# Reshaping a minibinder against the lipoprotein GldH

The starting design was a 65-residue minibinder directed at GldH, a gliding motility lipoprotein from Bacteroidota. Its poses and all the binding outcomes below came from structure prediction rather than measurement.

Target: MIGKKEKNMQNKLAVIFLIFSMSCNPDILYIDYNSIAGAWHKDSVQNFNFELNKNEKTRYSSFINLRINEDYIFNNIFLIVTIKDSINIVTIDTIEHKLADKYGNFLGRKRINIVDNSLLHEENISLDNKKKYFVSIEHAMRAINKVGGLELLEGVVDVGFKIEIAK

Starting design: SKKYQIEYDGETFILEMGKEAKNKKLVNIVKDENGKEVFVIRIKTKKGKERYLYMYRDEVKEVEQ

Predicted starting complex, target first:
């Protein structure tokens, strides 16, 4: 009785370990996600911070990762991305990305109840090693047929930021 | 009425305000906080769901009739 229970626990731990190991990518230098509780309000800024350690490669690409569900009713998204160091604003970018095709089908990687999108922010950029950077992400979607209201964006489950070594 | 040429996802669409064209309809033209015009295009899926596409005026070409 004890041996059967212990074997099932070891099998579950092995599965969890394999899933965790498969998520590792040596070219990813930073990845993190904020979970959105309810709808994403336009004033609800998603914040991230990272440091780049010494690296022989000096070029990077940044991505905004969005996980959306079926409540997301738009074919595209507008985002405002701000990157700062401790002293200065490094960039402020307003970007547009497609999330669905011309027929309304989501373009991202489909999972159970979630569509995973990795959206290019900047490609092949140089960042100073040993600096700490702060990232702010806001949506810039507009109200459709609404009067004088707050902009609540439904269907966004997670907002993430990723830094990769440029290819 | 004015016709607008819109390019999205590798295809070109010709839309008129309020008129259905295939699964798409131009339903509004609004202004953002900087006064720039934004076209609101409703896309109807085969399952009957409605999705919306926002496009700025400079991404849209007005077509002479």
């Amino acid at each position: 009785m004890i041996g059967k229970k212990e074997k099932n626990m070891q099998n579950k731990l092995a599965v969890i370990f394999l899933i965790f190991s498969m998520s590792c990518n040596p070219d990813i230098l930073y990845i993190d996600y904020n979970s959105i509780a309810g709808a994403w309000h336009k004033d609800s800024v998603q914040n991230f911070n990272f440091e780049l350690n010494k690296n022989e490669k000096t070029r990077y690409s940044s991505f905004i990762n969005l996980r959306i569900n079926e409540d997301y009713i738009f074919n595209n998204i507008f985002l405002i991305v701000t990157i700062k160091d401790s002293i200065n604003i490094v960039t402020i970018d307003t970007i547009e990305h497609k999330l669905a095709d011309k027929y309304g089908n989501f373009l991202g990687r489909k999972r159970i109840n979630i569509v995973d999108n990795s959206l290019l922010h900047e490609e092949n950029i140089s960042l100073d090693n040993k600096k700490k950077y702060f990232v702010s992400i806001e949506h810039a979607m507009r109200a459709i047929n609404k009067v004088g209201g707050l902009e609540l964006l439904e269907g966004v489950v997670d907002v993430g930021f990723k830094i990769e070594i440029a290819k | 009425s004015k016709k607008y040429q819109i390019e999205y996802d590798g295809e070109t669409f010709i839309l008129e305000m309020g008129k259905e064209a295939k699964n798409k309809k131009l339903v509004n033209i609004v202004k953002d906080e900087n006064g720039k015009e934004v076209f609101v295009i409703r896309i109807k899926t085969k399952k009957g769901k409605e999705r919306y596409l926002y496009m700025y005026r400079d991404e849209v070409k007005e077509v002479e009739q």

The binder laid its fifth strand along target residues Ile73 to Asn76, with Tyr52 and Tyr54 making backbone hydrogen bonds. On that strand, Tyr54 and Tyr56 met a hydrophobic patch formed by the target's Phe74, Phe78, Met141 and Ile144, while Lys49 and Arg51 paired with target Glu70. Binder residues Tyr8, Asp9, Glu11, Phe13 and Lys24 gathered around the target loop carrying Lys102.

## Step 1

The changes were p.Tyr8Phe and p.Ile43Gly, and the result was a looser predicted binder than the start. Without its hydroxyl, residue 8 lost its hydrogen bonds to the target backbone at Asn75 and Ala100. Glycine gave up the packing of Ile43 against target Asn75 and Tyr103. Either loss could have mattered.

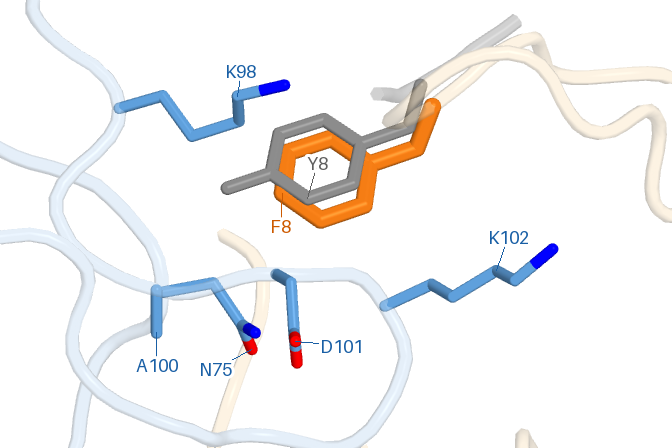
Close-up of p.Tyr8Phe near target Asn75, Ala100 and Lys102, with the old side chain gray, the new one orange and target residues blue. The close-ups each come from a single predicted structure, whose polar contacts are dashed; a bond that most other predictions lack is treated as absent in the text.

## Step 2

Together, p.Asn23Asp and p.Thr45Leu reduced predicted affinity. Residue 23 only grazed the target before and after, while leucine loosened the contact Thr45 had made with target Gly104. The binder's Phe13 also left target Lys102.

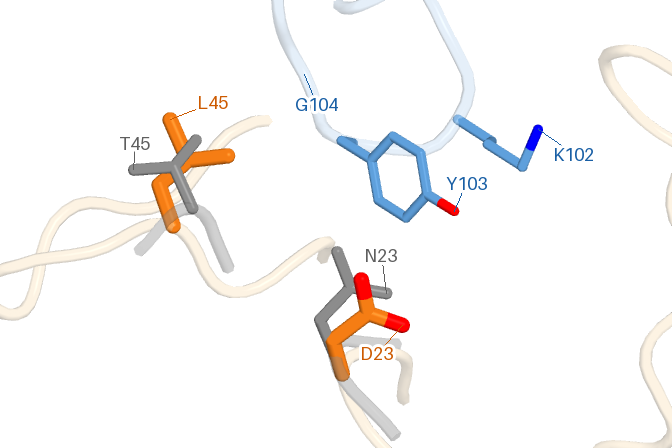
The p.Thr45Leu and p.Asn23Asp changes beside target Lys102, Tyr103 and Gly104.

## Step 3

With p.Asn23Phe and p.Leu53Ile, predicted binding worsened greatly. No reliable pose emerged, so the cause was unclear. Leu53 had rested on target Asn75 and Asn76, and isoleucine, which branches nearer the backbone, may have fitted there poorly.

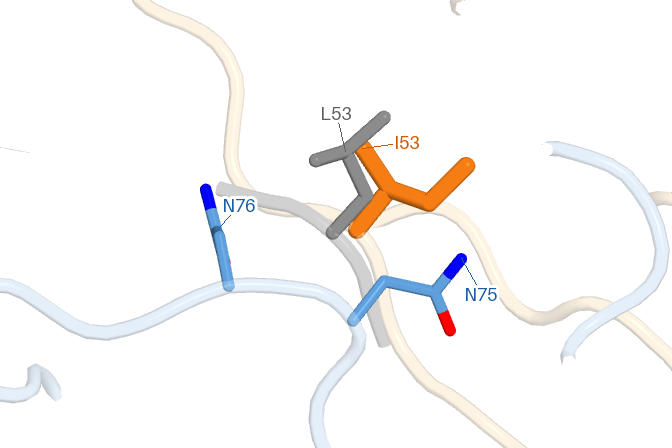
The p.Leu53Ile change beside target Asn75 and Asn76.

## Step 4

The variant carrying p.Asp9Val and p.Asn23Asp lost much of the start's predicted strength. It could not be placed with confidence. Valine could not keep the salt bridge from Asp9 to target Lys98, a plausible cost, although the change at 23 had already appeared in a weaker design.

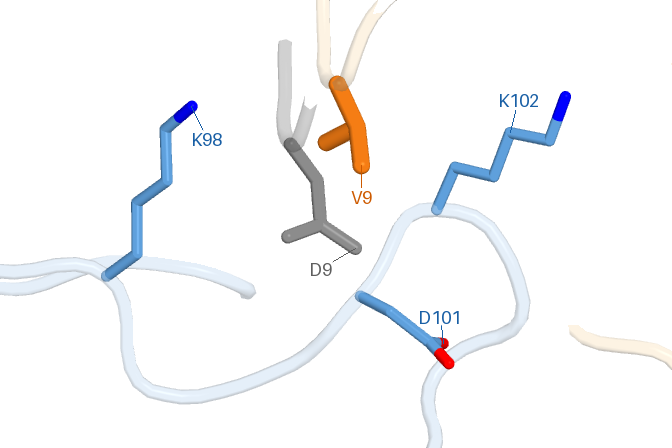
The p.Asp9Val change near target Lys98, Asp101 and Lys102.

## Step 5

The target was predicted to associate far less readily with the p.Asn23Ile and p.Leu53His variant. Ile23 now packed on target Tyr103, and His53 added a hydrogen bond to target Asn76 while retaining leucine's contacts. The binder's Tyr8 lost its bond to the target's Asn75 backbone, but the contacts hardly explained so large a drop.

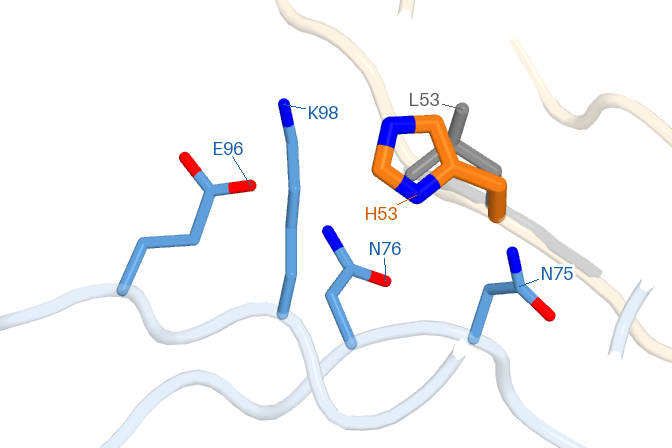
The p.Leu53His change with target Asn75, Asn76, Glu96 and Lys98.

## Step 6

Next came p.Tyr52Trp and p.Tyr54Leu, which gave a tighter predicted binder. The backbone pairing survived, and the larger ring at 52 reached target Val147 as well as Ile73 and Phe74. Leu54 held target Phe74 and Ile144 but gave up Phe78, Met141 and the hydrogen bond to Arg142. Perhaps the hydrophobic patch preferred this distribution of bulk. Both changes were carried forward.

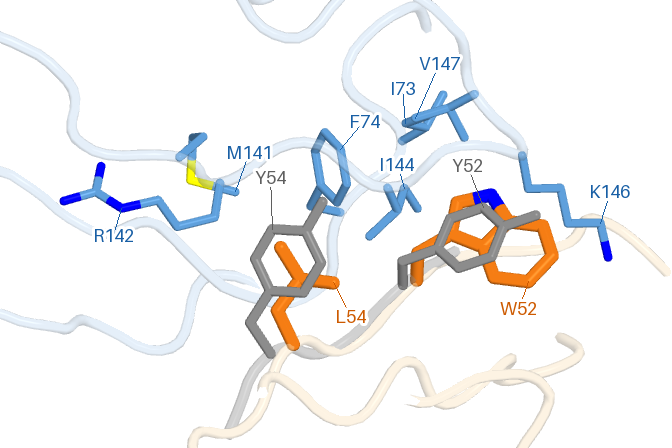
The p.Tyr54Leu and p.Tyr52Trp changes among target Ile73, Phe74, Ile144 and Val147.

## Step 7

The pair p.Ile43Ala and p.Thr45Leu sharply reduced predicted affinity relative to the best design so far. There was no dependable pose to inspect. Alanine was probably too short to cover target Asn75 and Tyr103, and leucine again replaced the threonine beside target Gly104.

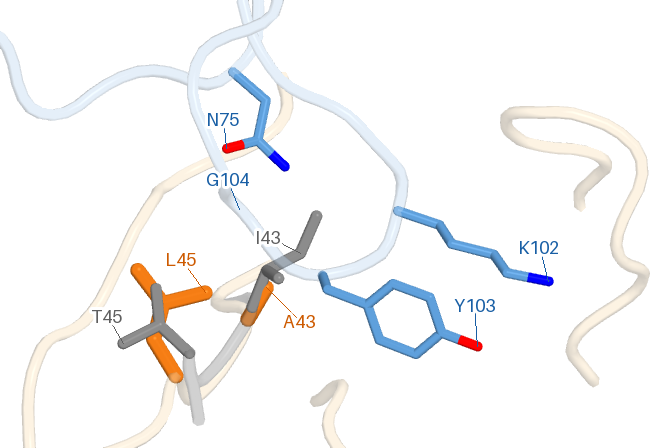
The p.Thr45Leu and p.Ile43Ala changes near target Asn75, Tyr103 and Gly104.

## Step 8

With p.Ile43Leu and p.Arg51Phe, predicted binding worsened. Leu43 touched target Lys102 instead of Asn75 and Tyr103. Phe51 still packed on target Gly104 and Phe106 and added Ile73 and Asn75, but could not donate arginine's hydrogen bonds to the Tyr72 and Gly104 backbone. Extra packing seemed a poor trade.

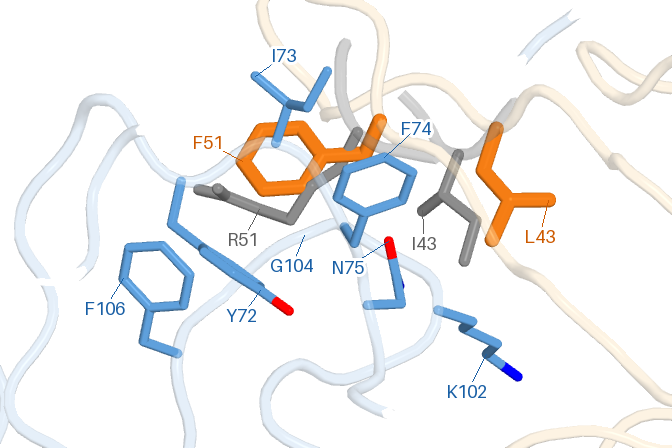
The p.Arg51Phe and p.Ile43Leu changes around target Tyr72, Asn75, Lys102 and Gly104.

## Step 9

Combining p.Ile43Trp with the reversion p.Trp52Tyr weakened the modelled interaction. Trp43 packed on and hydrogen-bonded to target Lys102, abandoning Asn75 and Tyr103, and the binder's Glu11 lost its salt bridge to that lysine. Tyr52 touched target Ile144 in place of Val147. The two effects could not be separated.

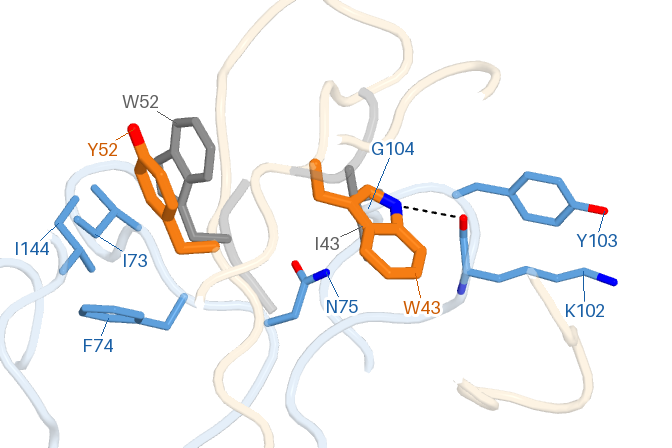
The p.Trp52Tyr and p.Ile43Trp changes near target Phe74, Lys102 and Ile144.

## Step 10

The p.Glu33Lys and p.Glu50Asn variant was predicted to associate about as readily as the best design so far. Glu33 had only skimmed target Lys42 and Arg142, and lysine made no lasting contact. Residue 50 stayed at the fringe of target Ile73. Both positions looked peripheral, and neither change was kept.

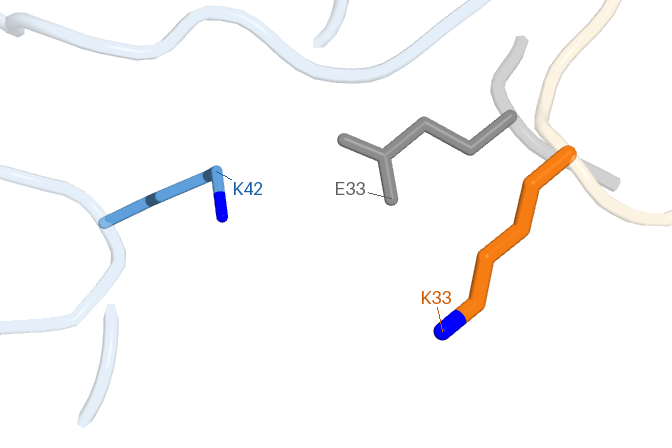
The p.Glu33Lys change near target Lys42.

## Step 11

Testing p.Ile43Ser with p.Leu54His gave a far looser predicted binder. No convincing pose was found. Both changes put polar groups where aliphatic side chains had packed, and histidine may have been costly to bury against target Phe74 and Ile144.

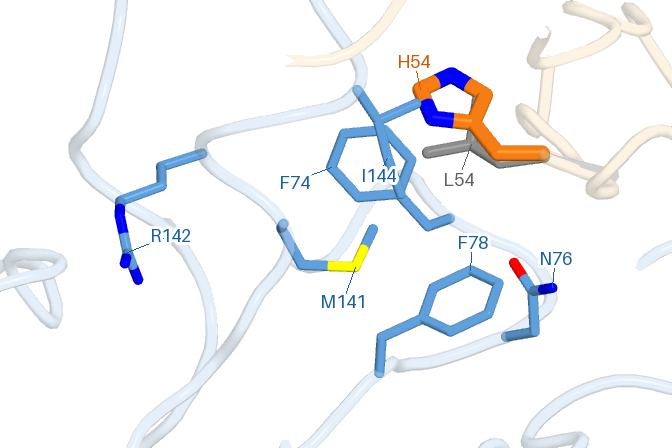
The p.Leu54His change facing target Phe74, Phe78, Met141 and Ile144.

## Step 12

Together, p.Lys24Gln and p.Val38Phe cut predicted affinity severely. Lys24 had packed on target Lys102 and bonded to its backbone, whereas Val38 had no stable target contact. A phenyl ring might have crowded the interface or the binder's own fold, but without a trustworthy pose that remained a guess.

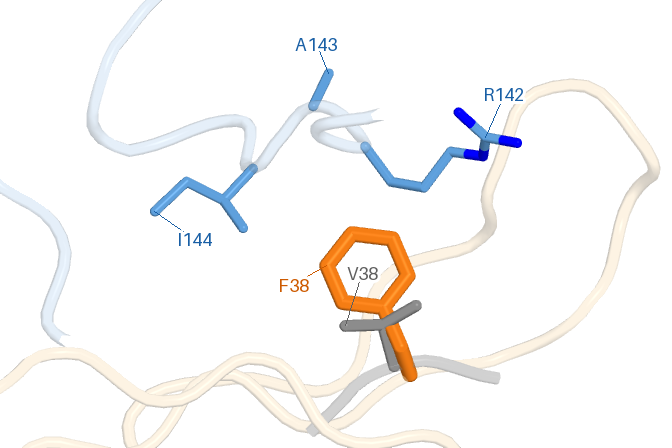
The p.Val38Phe change, laid onto the earlier design's pose, near target Arg142, Ala143 and Ile144.

## Step 13

For p.Asp9Ser with p.Arg51Tyr, predicted binding was much worse. The complex could not be modelled confidently. Serine lacked the charge to pair with target Lys98, and tyrosine was unlikely to reproduce arginine's bonds to the target backbone at Tyr72 and Gly104.

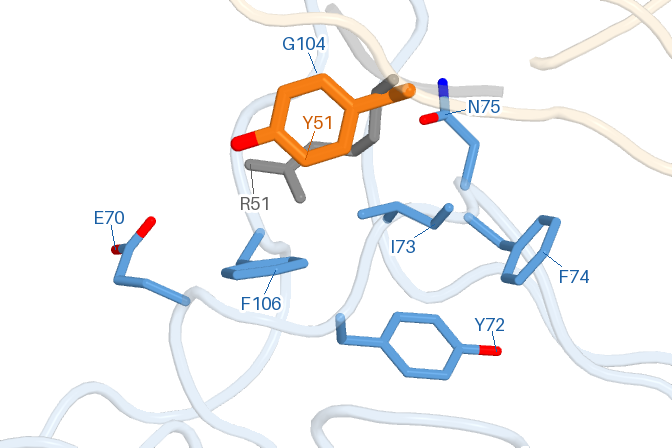
The p.Arg51Tyr change among target Glu70, Tyr72, Gly104 and Phe106.

## Step 14

The variant with p.Tyr8Trp and p.Asp32Lys lost a great deal of predicted strength. Trp8 kept the bond to target Ala100 and added packing on Asn76, but lost its hydrogen bonds to Asn75. Lys32 put a positive charge beside target Arg142, where aspartate had sat. Repulsion there, or excess bulk at 8, could have been responsible.

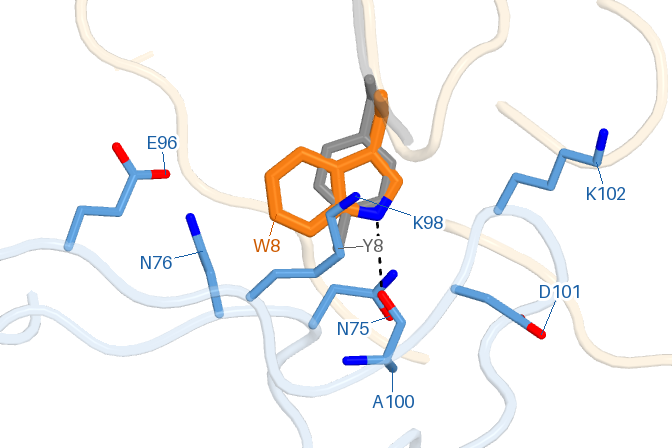
The p.Tyr8Trp change near target Asn75, Asn76, Lys98 and Ala100.

## Step 15

The target was predicted to bind the p.Tyr8Leu and p.Phe13Trp variant about as readily as the best design so far. Leu8 retained only packing on target Lys102, and Trp13 lost phenylalanine's glancing contact with it. Tyr8's hydrogen bonds thus appeared dispensable, which cast suspicion on the glycine in step 1. Neither change was kept.

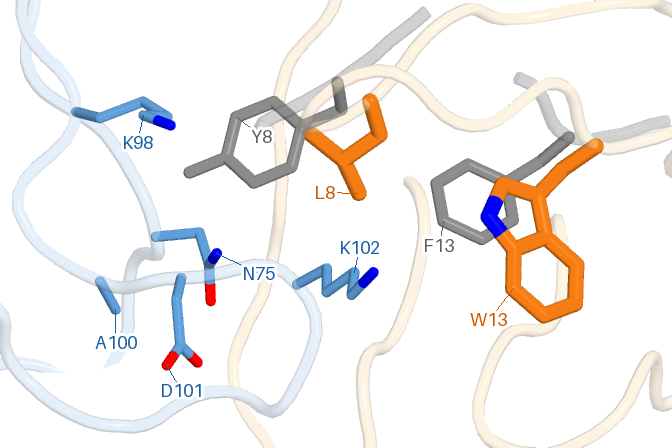
The p.Tyr8Leu and p.Phe13Trp changes near target Asn75, Ala100 and Lys102.

## Step 16

The changes p.Ser1Met and p.Lys24Leu produced a tighter predicted binder. Residue 1 stayed clear of the target, and Leu24 merely brushed target Lys102, losing lysine's hydrogen bond. These contacts did not explain the gain. Removing a positive charge near Lys102 might have helped, but glutamine had done that in step 12 without offsetting whatever went wrong there. Both changes were carried forward.

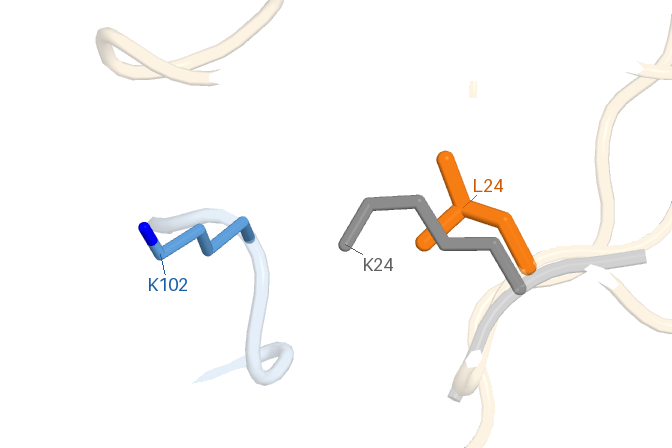
The p.Lys24Leu change beside target Lys102.

## Step 17

Introducing p.Lys49Gly and p.Arg51Lys greatly reduced predicted affinity. No pose was reliable. Both original residues had formed salt bridges with target Glu70. Glycine could not, and lysine at 51 kept the charge but lacked the guanidinium group that probably let arginine also bridge the target's Tyr72 and Gly104.

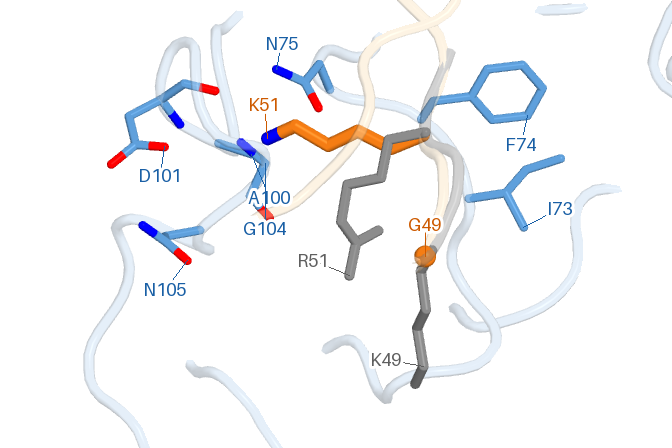
The p.Arg51Lys and p.Lys49Gly changes, laid onto the earlier design's pose, near target Ile73, Asn75 and Gly104.

## Step 18

With p.Glu33Leu and p.Leu53Pro, predicted binding fell steeply. The binder found no well-defined position. Leucine removed a salt bridge that Glu33 had by then formed with target Arg142, though lysine had been tolerated at 33 earlier. Proline was the likelier cause, since it lacks an amide hydrogen and would distort the pairing strand.

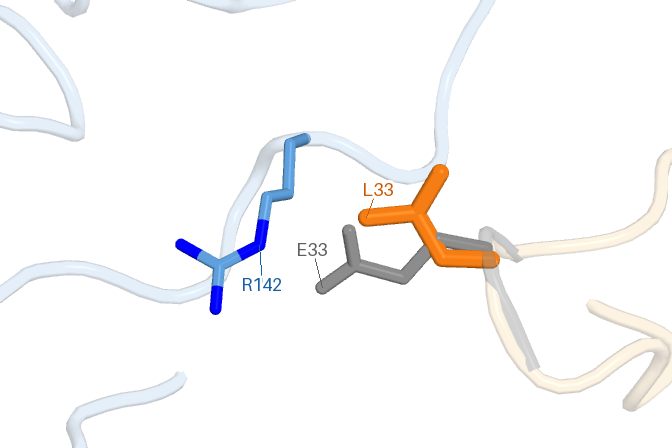
The p.Glu33Leu change, laid onto the earlier design's pose, beside target Arg142.

## Step 19

The variant carrying p.Val30Thr and p.Lys31Met gained predicted strength over the best design so far. Both positions had only skirted the target loop around Ala143. Now Thr30 hydrogen-bonded to the target's Lys146 backbone, while Met31 packed on Val147 and paired backbone to backbone with Gly148. The binder's Asn28 also bonded to the target's Ile144 backbone. The third strand seemed to have gained a grip on this loop, and both changes were kept.

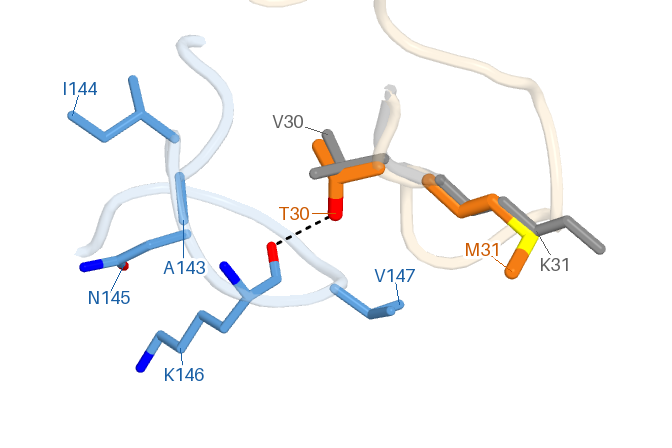
The p.Val30Thr and p.Lys31Met changes along target Ala143 to Val147.

## The final design and what GldH wants

The best design combined p.Ser1Met, p.Lys24Leu, p.Val30Thr, p.Lys31Met, p.Tyr52Trp and p.Tyr54Leu. It was predicted to bind far better than the start, with a confidently modelled interface.

Final design: MKKYQIEYDGETFILEMGKEAKNLKLVNITMDENGKEVFVIRIKTKKGKERWLLMYRDEVKEVEQ

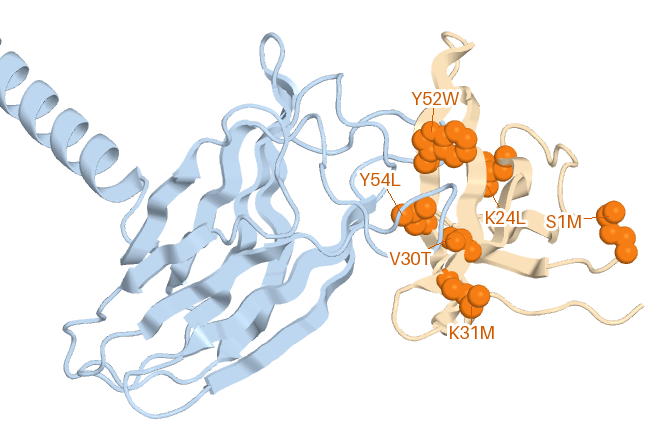
The whole final complex, with the target pale blue, the binder pale orange and side chains that differ from the start as orange spheres.

Since changes always came in pairs, the preferences at single positions were inferences. The predictions favored an intact binder strand along target Ile73 to Asn76, with arginine at 51 for the target's Glu70 and nearby backbone, leucine at 53, and hydrophobic Trp52 and Leu54 around target Phe74. They also favored Ile43 against target Asn75 and Tyr103, and an acidic residue at 9 for target Lys98. Toward the target's Ile144 to Gly148 loop, they favored a small hydrogen-bonding side chain at 30 with a hydrophobic one at 31, while leucine suited position 24.

Every design that replaced binder Asp9, Asn23, Ile43, Thr45, Arg51 or Leu53 was predicted to bind worse, even with conservative substitutions. The predictions also argued, more tentatively, against histidine at 54, bulk at 38 and a positive charge at 32 facing target Arg142.